Interviewer: The target is a plasmid stabilization protein from Candidatus Uhrbacteria: MASRLAVAPLALRDTLAIARYIARDNPDAAVSFITALETTGHALAEMSEMGRRLAFQHPALHNVRHMRVSRAFSAYLIFYRPVHKGVEMIRVLHGARDFPSLFKTER

The starting nanobody, numbered sequentially along its chain: QVKLEESGGGLVQAGGSLRLSCAASERISNPLTMAWFRQAPGAEREFVAVIFWSGGSTYYADSVKGRFTISRDNAKVTVYLQMNNLKREDTAVYFCAVFSLSIEGGYYTFSRYWGQGTQVTVSS

Folding the sequences together gives this model.
């Protein structure tokens, strides 16, 4: 039985925005990015512990993990959480972003 | 059970034209991108063209830019590749791929469909 790879609306929007951005200069890479993202997502669905935990104190985000996209796209991170028999991608972001600020709660 | 079927391939003289079609066996809802790839004998599969369904933006490999046009049918999920001024190096099996969004068990997910390929042979 195949593990579930669910995609939240923001993760879909992230994916399309990144793919369009890449396509402006390298359309082959844009199609490859979508493939790499899907492949990495399915690997996470099979082994949800592969990614690193986010050290947040916010209850809604405590189960969030992240993992680099495979192959040539390791500058991008999949943010995800476990769900029944799989994972849900919640965001896809470039690794140069300030992740603590994007998910930060009051400290 | 969605399947993609390419058609329109065949033998054509250099300088000629062909139009490839890729149709789904049943409706694909929410397509995101549709693309063509090709594979010549003894070579790795290479990208040819892609269309982003929303907005209709199109992009091409450098080797086909200006000669090939990817397009789609708004009424159904069908993608076309118009190939003009064909060259011997365009000889290959051409594959289409559709990347879509589907709903399974209350969740959105990615679905990818591939065709079986159609042969294009360009003679001198």
């Amino acid at each position: 039985m195949a593990s579930r790879l669910a995609v939240a609306p923001l993760a879909l929007r992230d994916t399309l925005a990144i793919a369009r951005y890449i396509a402006r200069d390298n359309p082959d890479a844009a199609v490859s990015f979508i493939t790499a993202l899907e492949t990495t997502g399915h690997a996470l669905a099979e082994m949800s512990e592969m990614g690193r935990r986010l050290a947040f104190q916010h209850p809604a985000l405590h189960n969030v993990r992240h993992m680099r996209v495979s192959r040539a796209f390791s500058a991008y991170l999949i943010f995800y959480r476990p769900v029944h028999k799989g994972v849900e991608m919640i965001r896809v972001l470039h690794g140069a972003r300030d992740f603590p600020s994007l998910f930060k709660t009051e400290r | 059970q969605v399947k993609l079927e390419e058609s329109g391939g065949g033998l054509v003289q250099a300088g000629g034209s062909l139009r490839l079609s890729c149709a789904a066996s049943e409706r694909i809802s929410n397509p995101l991108t549709m693309a063509w790839f090709r594979q010549a004998p003894g070579a790795e599969r290479e990208f040819v063209a892609v269309i982003f369904w929303s907005g209709g933006s199109t992009y091409y490999a450098d080797s086909v830019k200006g000669r090939f046009t990817i397009s789609r049918d708004n009424a159904k999920v069908t993608v076309y590749l118009q190939m003009n001024n064909l060259k011997r190096e365009d000889t290959a099996v051409y594959f289409c791929a559709v990347f879509s969004l589907s709903i399974e068990g209350g969740y959105y997910t990615f679905s990818r469909y591939w065709g079986q390929g159609t042969q294009v042979t360009v003679s001198s």

Designer: Every structure and outcome here is a computed prediction, with no binding measurements behind it.

Interviewer: The first design changes the binder's F to D at position 52, S to N at 54, Y to N at 59 and R to G at 112. How would you characterise its binding?

Designer: Impaired, by prediction, with no reliable pose. Originally, binder F52 and Y59 cover the target helix around A23, S54 hydrogen-bonds to target R20's backbone, and R112 pairs with target E38. Losing two aromatic rings may hurt, but the four effects can't be separated.

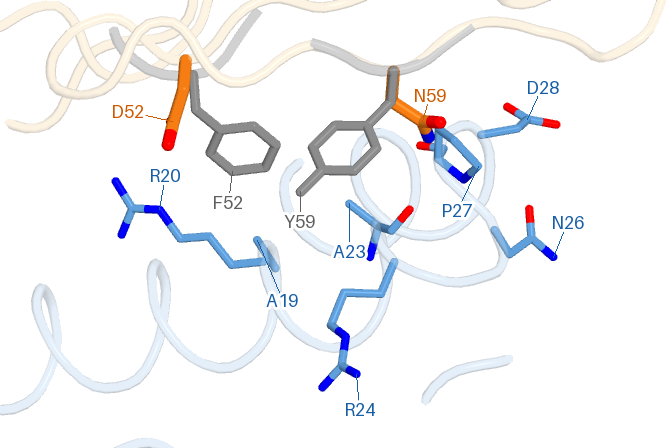
Y to N at 59 and F to D at 52, overlaid on the earlier pose near target A19, R20, A23 and P27, with old side chains gray, new ones orange and target residues blue. Only one of the repeated predictions is pictured each time, with dashes for its possible hydrogen bonds; the description keeps to bonds found in a majority of the models.

Interviewer: Does F to V at position 110 impair binding?

Designer: Yes, predicted binding falls and the placement becomes uncertain. Binder F110, in CDR3, nestles among target V7, T15, L37 and M89. Valine is hydrophobic too, but probably too small to span that patch.

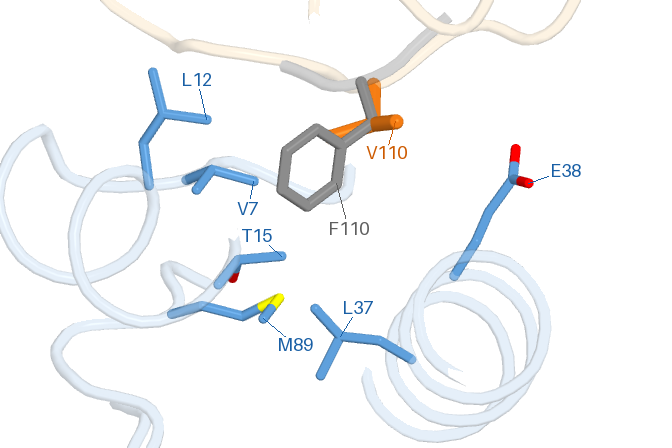
F to V at 110, with target V7, T15, L37 and M89.

Interviewer: Imagine the starting design with L to I at position 32, F to L at 52 and F to P at 110. How does affinity compare?

Designer: Predicted affinity is lower, and no pose is convincing. Binder L32 originally touches target L12 and L16, while F52 lies against target A19, R20 and A23. Removing the ring at 110 could suffice, given the valine result.

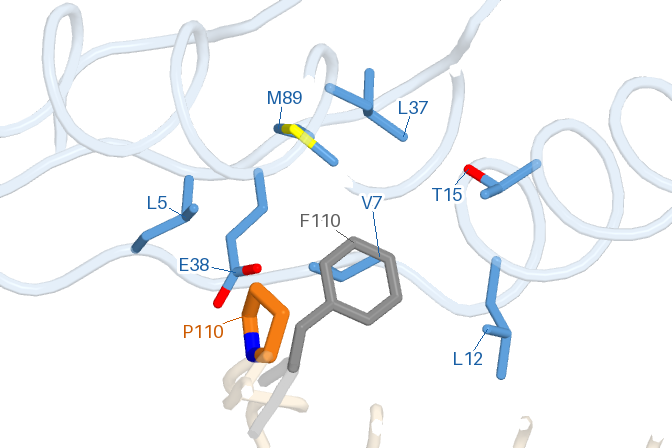
F to P at 110, with target V7, T15, L37 and M89.

Interviewer: Suppose I order S to N at position 54, L to M at 101, Y to D at 108 and F to E at 110. Better or worse?

Designer: Worse in the prediction, without a dependable pose. Binder L101 starts against target L12, and Y108 bonds backbone to backbone with target V7. I suspect the charge in F110's oily site, though it isn't tested alone.

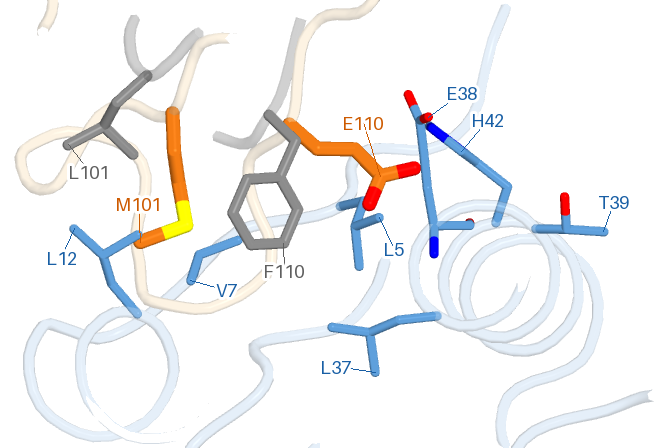
F to E at 110 and L to M at 101, overlaid on the earlier pose near target V7, L12, L37 and E38.

Interviewer: Do F to T at position 99, S to D at 102, Y to L at 108 and T to V at 109 improve or spoil binding?

Designer: They're predicted to spoil it, leaving the pose unresolved. Binder F99 rests on target I34, while S102 has no lasting contact. Binder T109 hydrogen-bonds to target L5's backbone, and valine's lack of a hydroxyl may contribute.

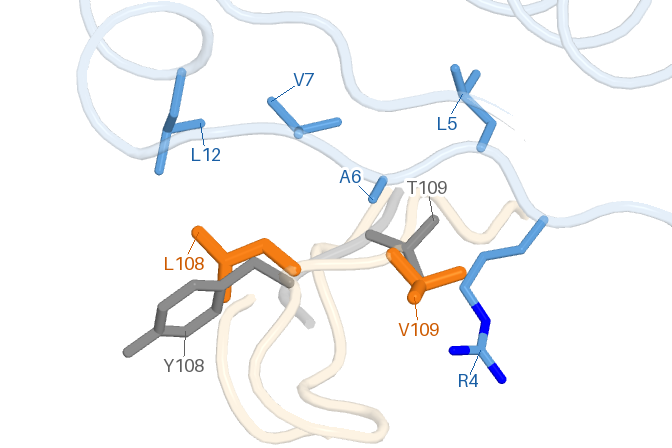
Y to L at 108 and T to V at 109, with target R4 through V7.

Interviewer: What happens with Y to V at position 59, F to Y at 99, G to S at 105 and T to P at 109?

Designer: Modelled binding weakens, with no trustworthy pose. Binder G105 only grazes target R4. Valine might cover target A23 and P27 poorly, and proline might disrupt pairing with the target strand. The starting design remains the best design so far.

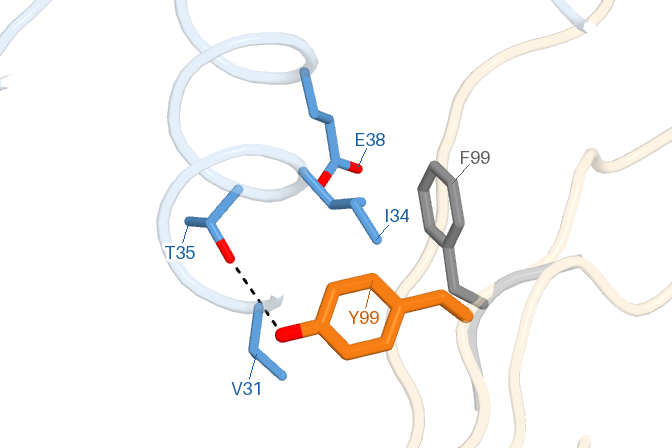
F to Y at 99, with target V31, I34, T35 and E38.

Interviewer: How would you describe binding with S to D at position 57?

Designer: Improved, according to the prediction. This CDR2 serine has no stable partner, whereas aspartate forms a salt bridge with target R20. That charge pairing likely explains the gain, and the mutation carries forward.

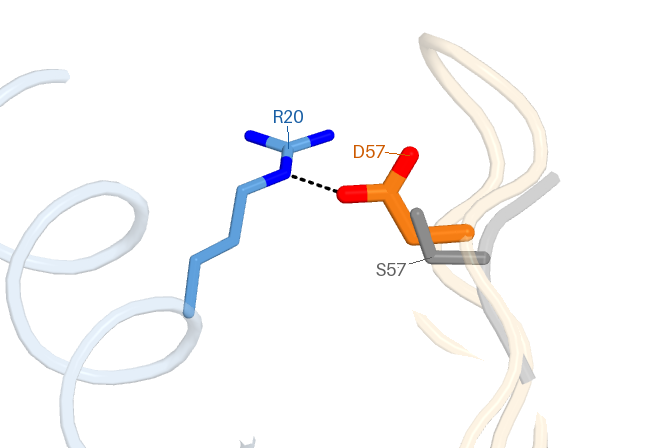
S to D at 57, with target R20.

Interviewer: Does adding S to E at position 54 impair binding?

Designer: No, predicted binding improves greatly, so it stays. Both residues hydrogen-bond to target R20's backbone. Binder D57 now also presses against R20, while binder L101 leaves target L12. Extra negative charge near the arginine may help, but the contacts don't fully explain so large a gain.

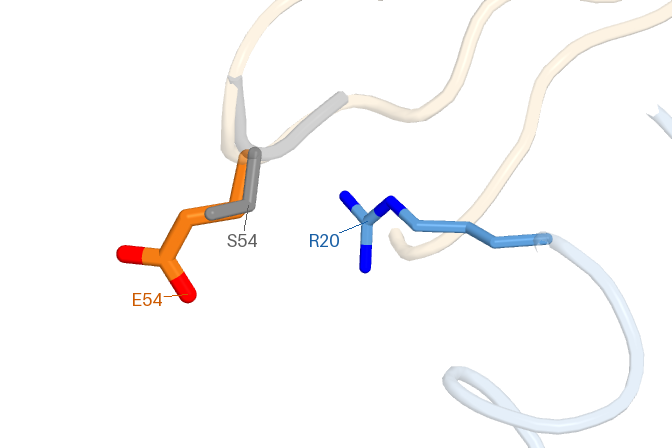
S to E at 54, with target R20.

Interviewer: Picture the best design so far with L to I at position 32, T to I at 109 and R to N at 112. Where does affinity land?

Designer: Much lower, as computed. Binder I32 retains target L12 and L16. Binder I109 touches target R4 and A6 but loses the hydrogen bond to L5. Binder N112 only hydrogen-bonds to target E38, giving up the salt bridge and the bond to target T35. Either polar loss could matter.

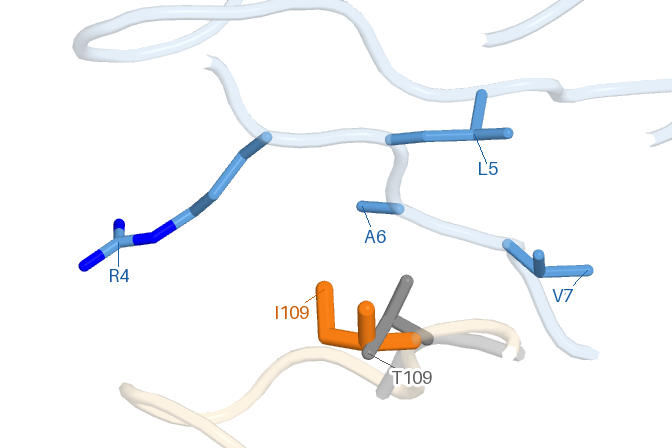
T to I at 109, with target R4 through V7.

Interviewer: Would an order for S to A at position 111 get me a better or worse binder?

Designer: A worse one, the prediction says. Serine has no persistent contact, and alanine just brushes target E38. Binder L101 regains target L12, while binder D57 loses its packing against target R20. These shifts offer no clear explanation.

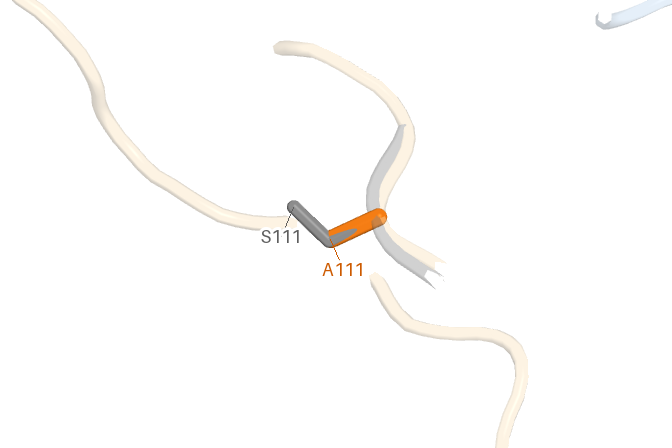
S to A at 111, with no target residue near enough to draw.

Interviewer: Do F to Q at position 99, S to A at 111 and R to S at 112 help or harm?

Designer: They help predicted binding, and all three carry forward. Binder Q99 keeps phenylalanine's contact with target I34 and adds hydrogen bonds to target T35 and V31's backbone. Binder S112 hydrogen-bonds to target E38, so the salt bridge appears dispensable here. Alanine at 111 is unfavorable alone, suggesting the benefit comes from the other mutations or the combination.

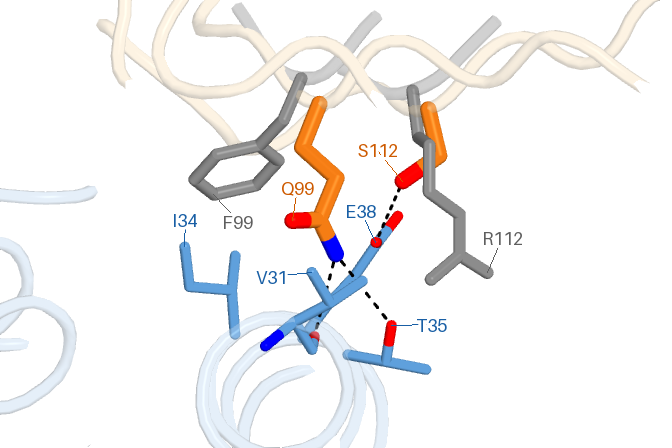
F to Q at 99 and R to S at 112, with target V31, I34, T35 and E38.

Interviewer: What if we go with D to E at position 57?

Designer: Predicted binding hardly changes. Either acid forms the salt bridge with target R20, so charge seems to matter more than length. Aspartate stays.

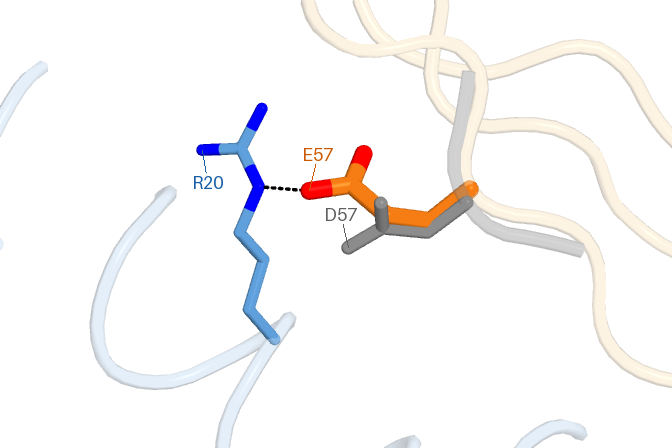
D to E at 57, with target R20.

Interviewer: Characterise the outcome of Y to M at position 108.

Designer: Essentially unchanged binding, as modelled. The bond to target V7 runs between backbones, which probably explains why methionine serves too, although binder Y107 loses touch with target L5. Tyrosine stays.

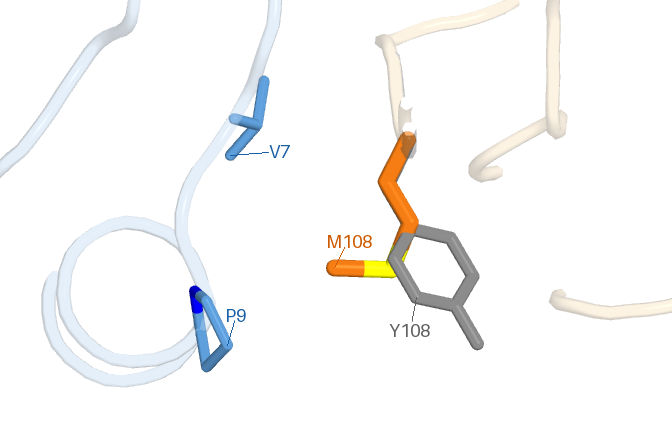
Y to M at 108, with target V7 and P9.

Interviewer: Is binding impaired by N to I at position 30, L to I at 32, S to A at 100 and I to R at 103?

Designer: No, it's predicted to improve, and all four are kept. In CDR1, binder I30 gains a glancing contact with target L12, while I32 keeps L12 but loses L16. Positions 100 and 103 hold no steady contact before or after. Binder L101 newly reaches target V7, so better hydrophobic packing is plausible, but no single mutation earns the credit.

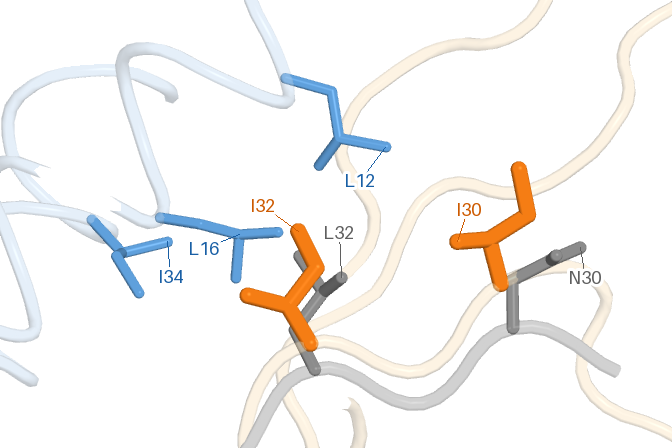
L to I at 32 and N to I at 30, with target L12, L16 and I34.

Interviewer: Imagine changing only Y to D at position 107. How does affinity compare?

Designer: Predicted affinity is comparable. Tyrosine lies across target R4, L5 and A6. Aspartate keeps A6 and forms a salt bridge with R4, apparently an even trade. Tyrosine remains.

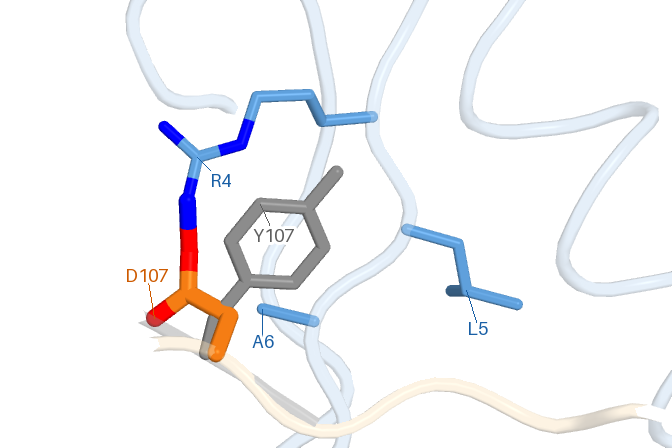
Y to D at 107, with target R4, L5 and A6.

Interviewer: I'm weighing Y to L at position 59, Y to R at 108, T to W at 109 and S to Y at 112. Better or worse than the best design so far?

Designer: Far worse by prediction, with no credible pose. Bulky rings replace the small binder residues that hydrogen-bond to target L5 and E38, and the ring over target A23 and P27 disappears. Any of these could contribute.

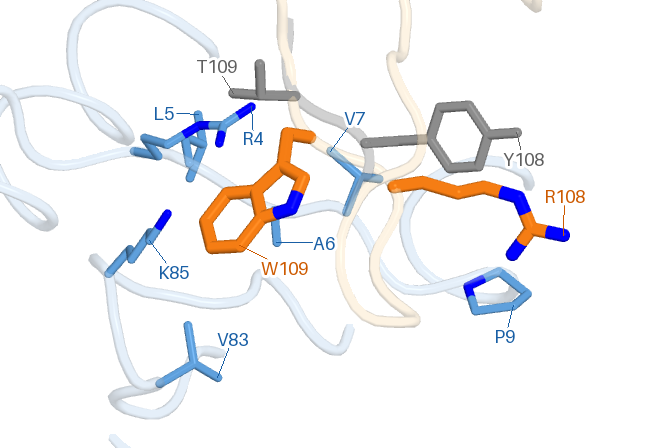
T to W at 109 and Y to R at 108, with target R4 through V7 and P9.

Interviewer: Does Y to W at position 59 tend to improve or spoil binding?

Designer: Neither, in the prediction. Tryptophan preserves tyrosine's contacts with target A23 and P27 and adds R24. Either ring seems adequate, and tyrosine stays.

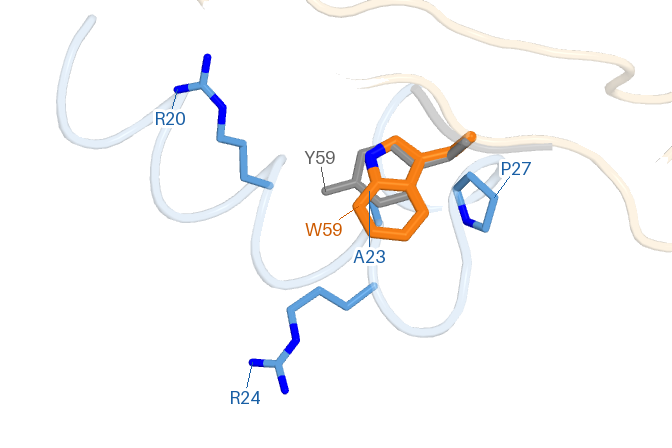
Y to W at 59, with target A23, R24 and P27.

Interviewer: What happens with Q to F at position 99, A to G at 100, A to V at 111 and S to D at 112?

Designer: Computed binding gets weaker. Binder F99 touches target V31 but lacks glutamine's hydrogen bonds, and binder D112 puts a negative charge beside target E38. Both are plausible causes, since positions 100 and 111 still contribute little or no contact.

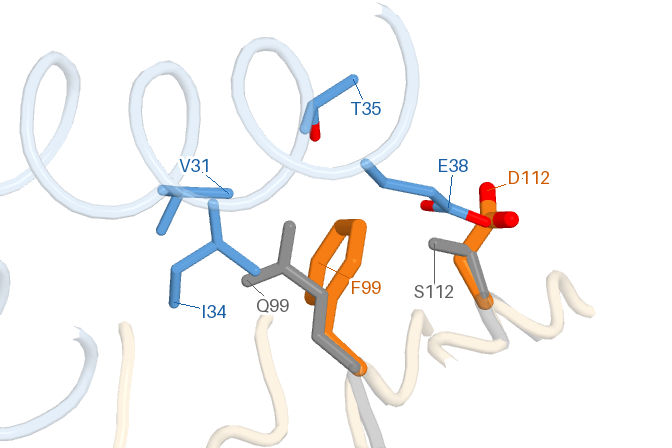
Q to F at 99 and S to D at 112, with target V31, I34, T35 and E38.

Interviewer: Which design is best overall?

Designer: The one completed by the mutations at 30, 32, 100 and 103, which also carries E54, D57, Q99, A111 and S112. It has a confident modelled interface and is predicted to bind far better than the start: QVKLEESGGGLVQAGGSLRLSCAASERISIPITMAWFRQAPGAEREFVAVIFWEGGDTYYADSVKGRFTISRDNAKVTVYLQMNNLKREDTAVYFCAVQALSREGGYYTFASYWGQGTQVTVSS

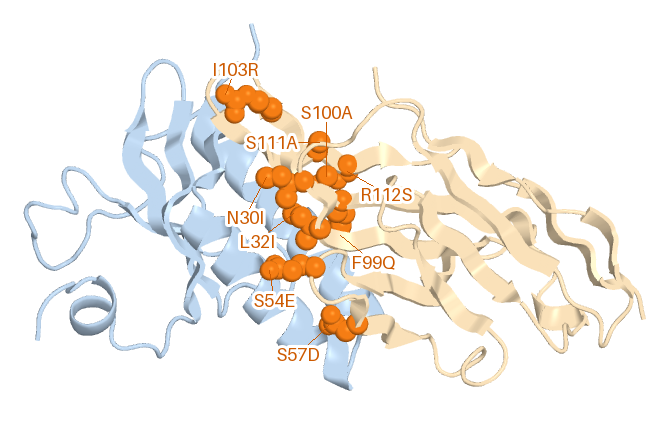
The final complex, with the target pale blue, the binder pale orange and side chains that differ from the start as orange spheres.

Interviewer: What does this target want from a binder?

Designer: The predictions favor acids at binder 54 and 57 near target R20, and phenylalanine at 110 against target V7, L37 and M89. They favor pairing with the target strand through binder 108's backbone and threonine at 109. Aromatics at binder 52 and 59 cover the helical surface from target A19 to P27, while aliphatic residues at 32 and 101 meet target L12. Glutamine at binder 99 and serine at 112 suit target T35 and E38, though that evidence comes from combined mutations.

The predictions argue against shrinking binder F110 and, less directly, against replacing T109, removing the rings at 52 and 59, or placing an acid at 112 beside target E38.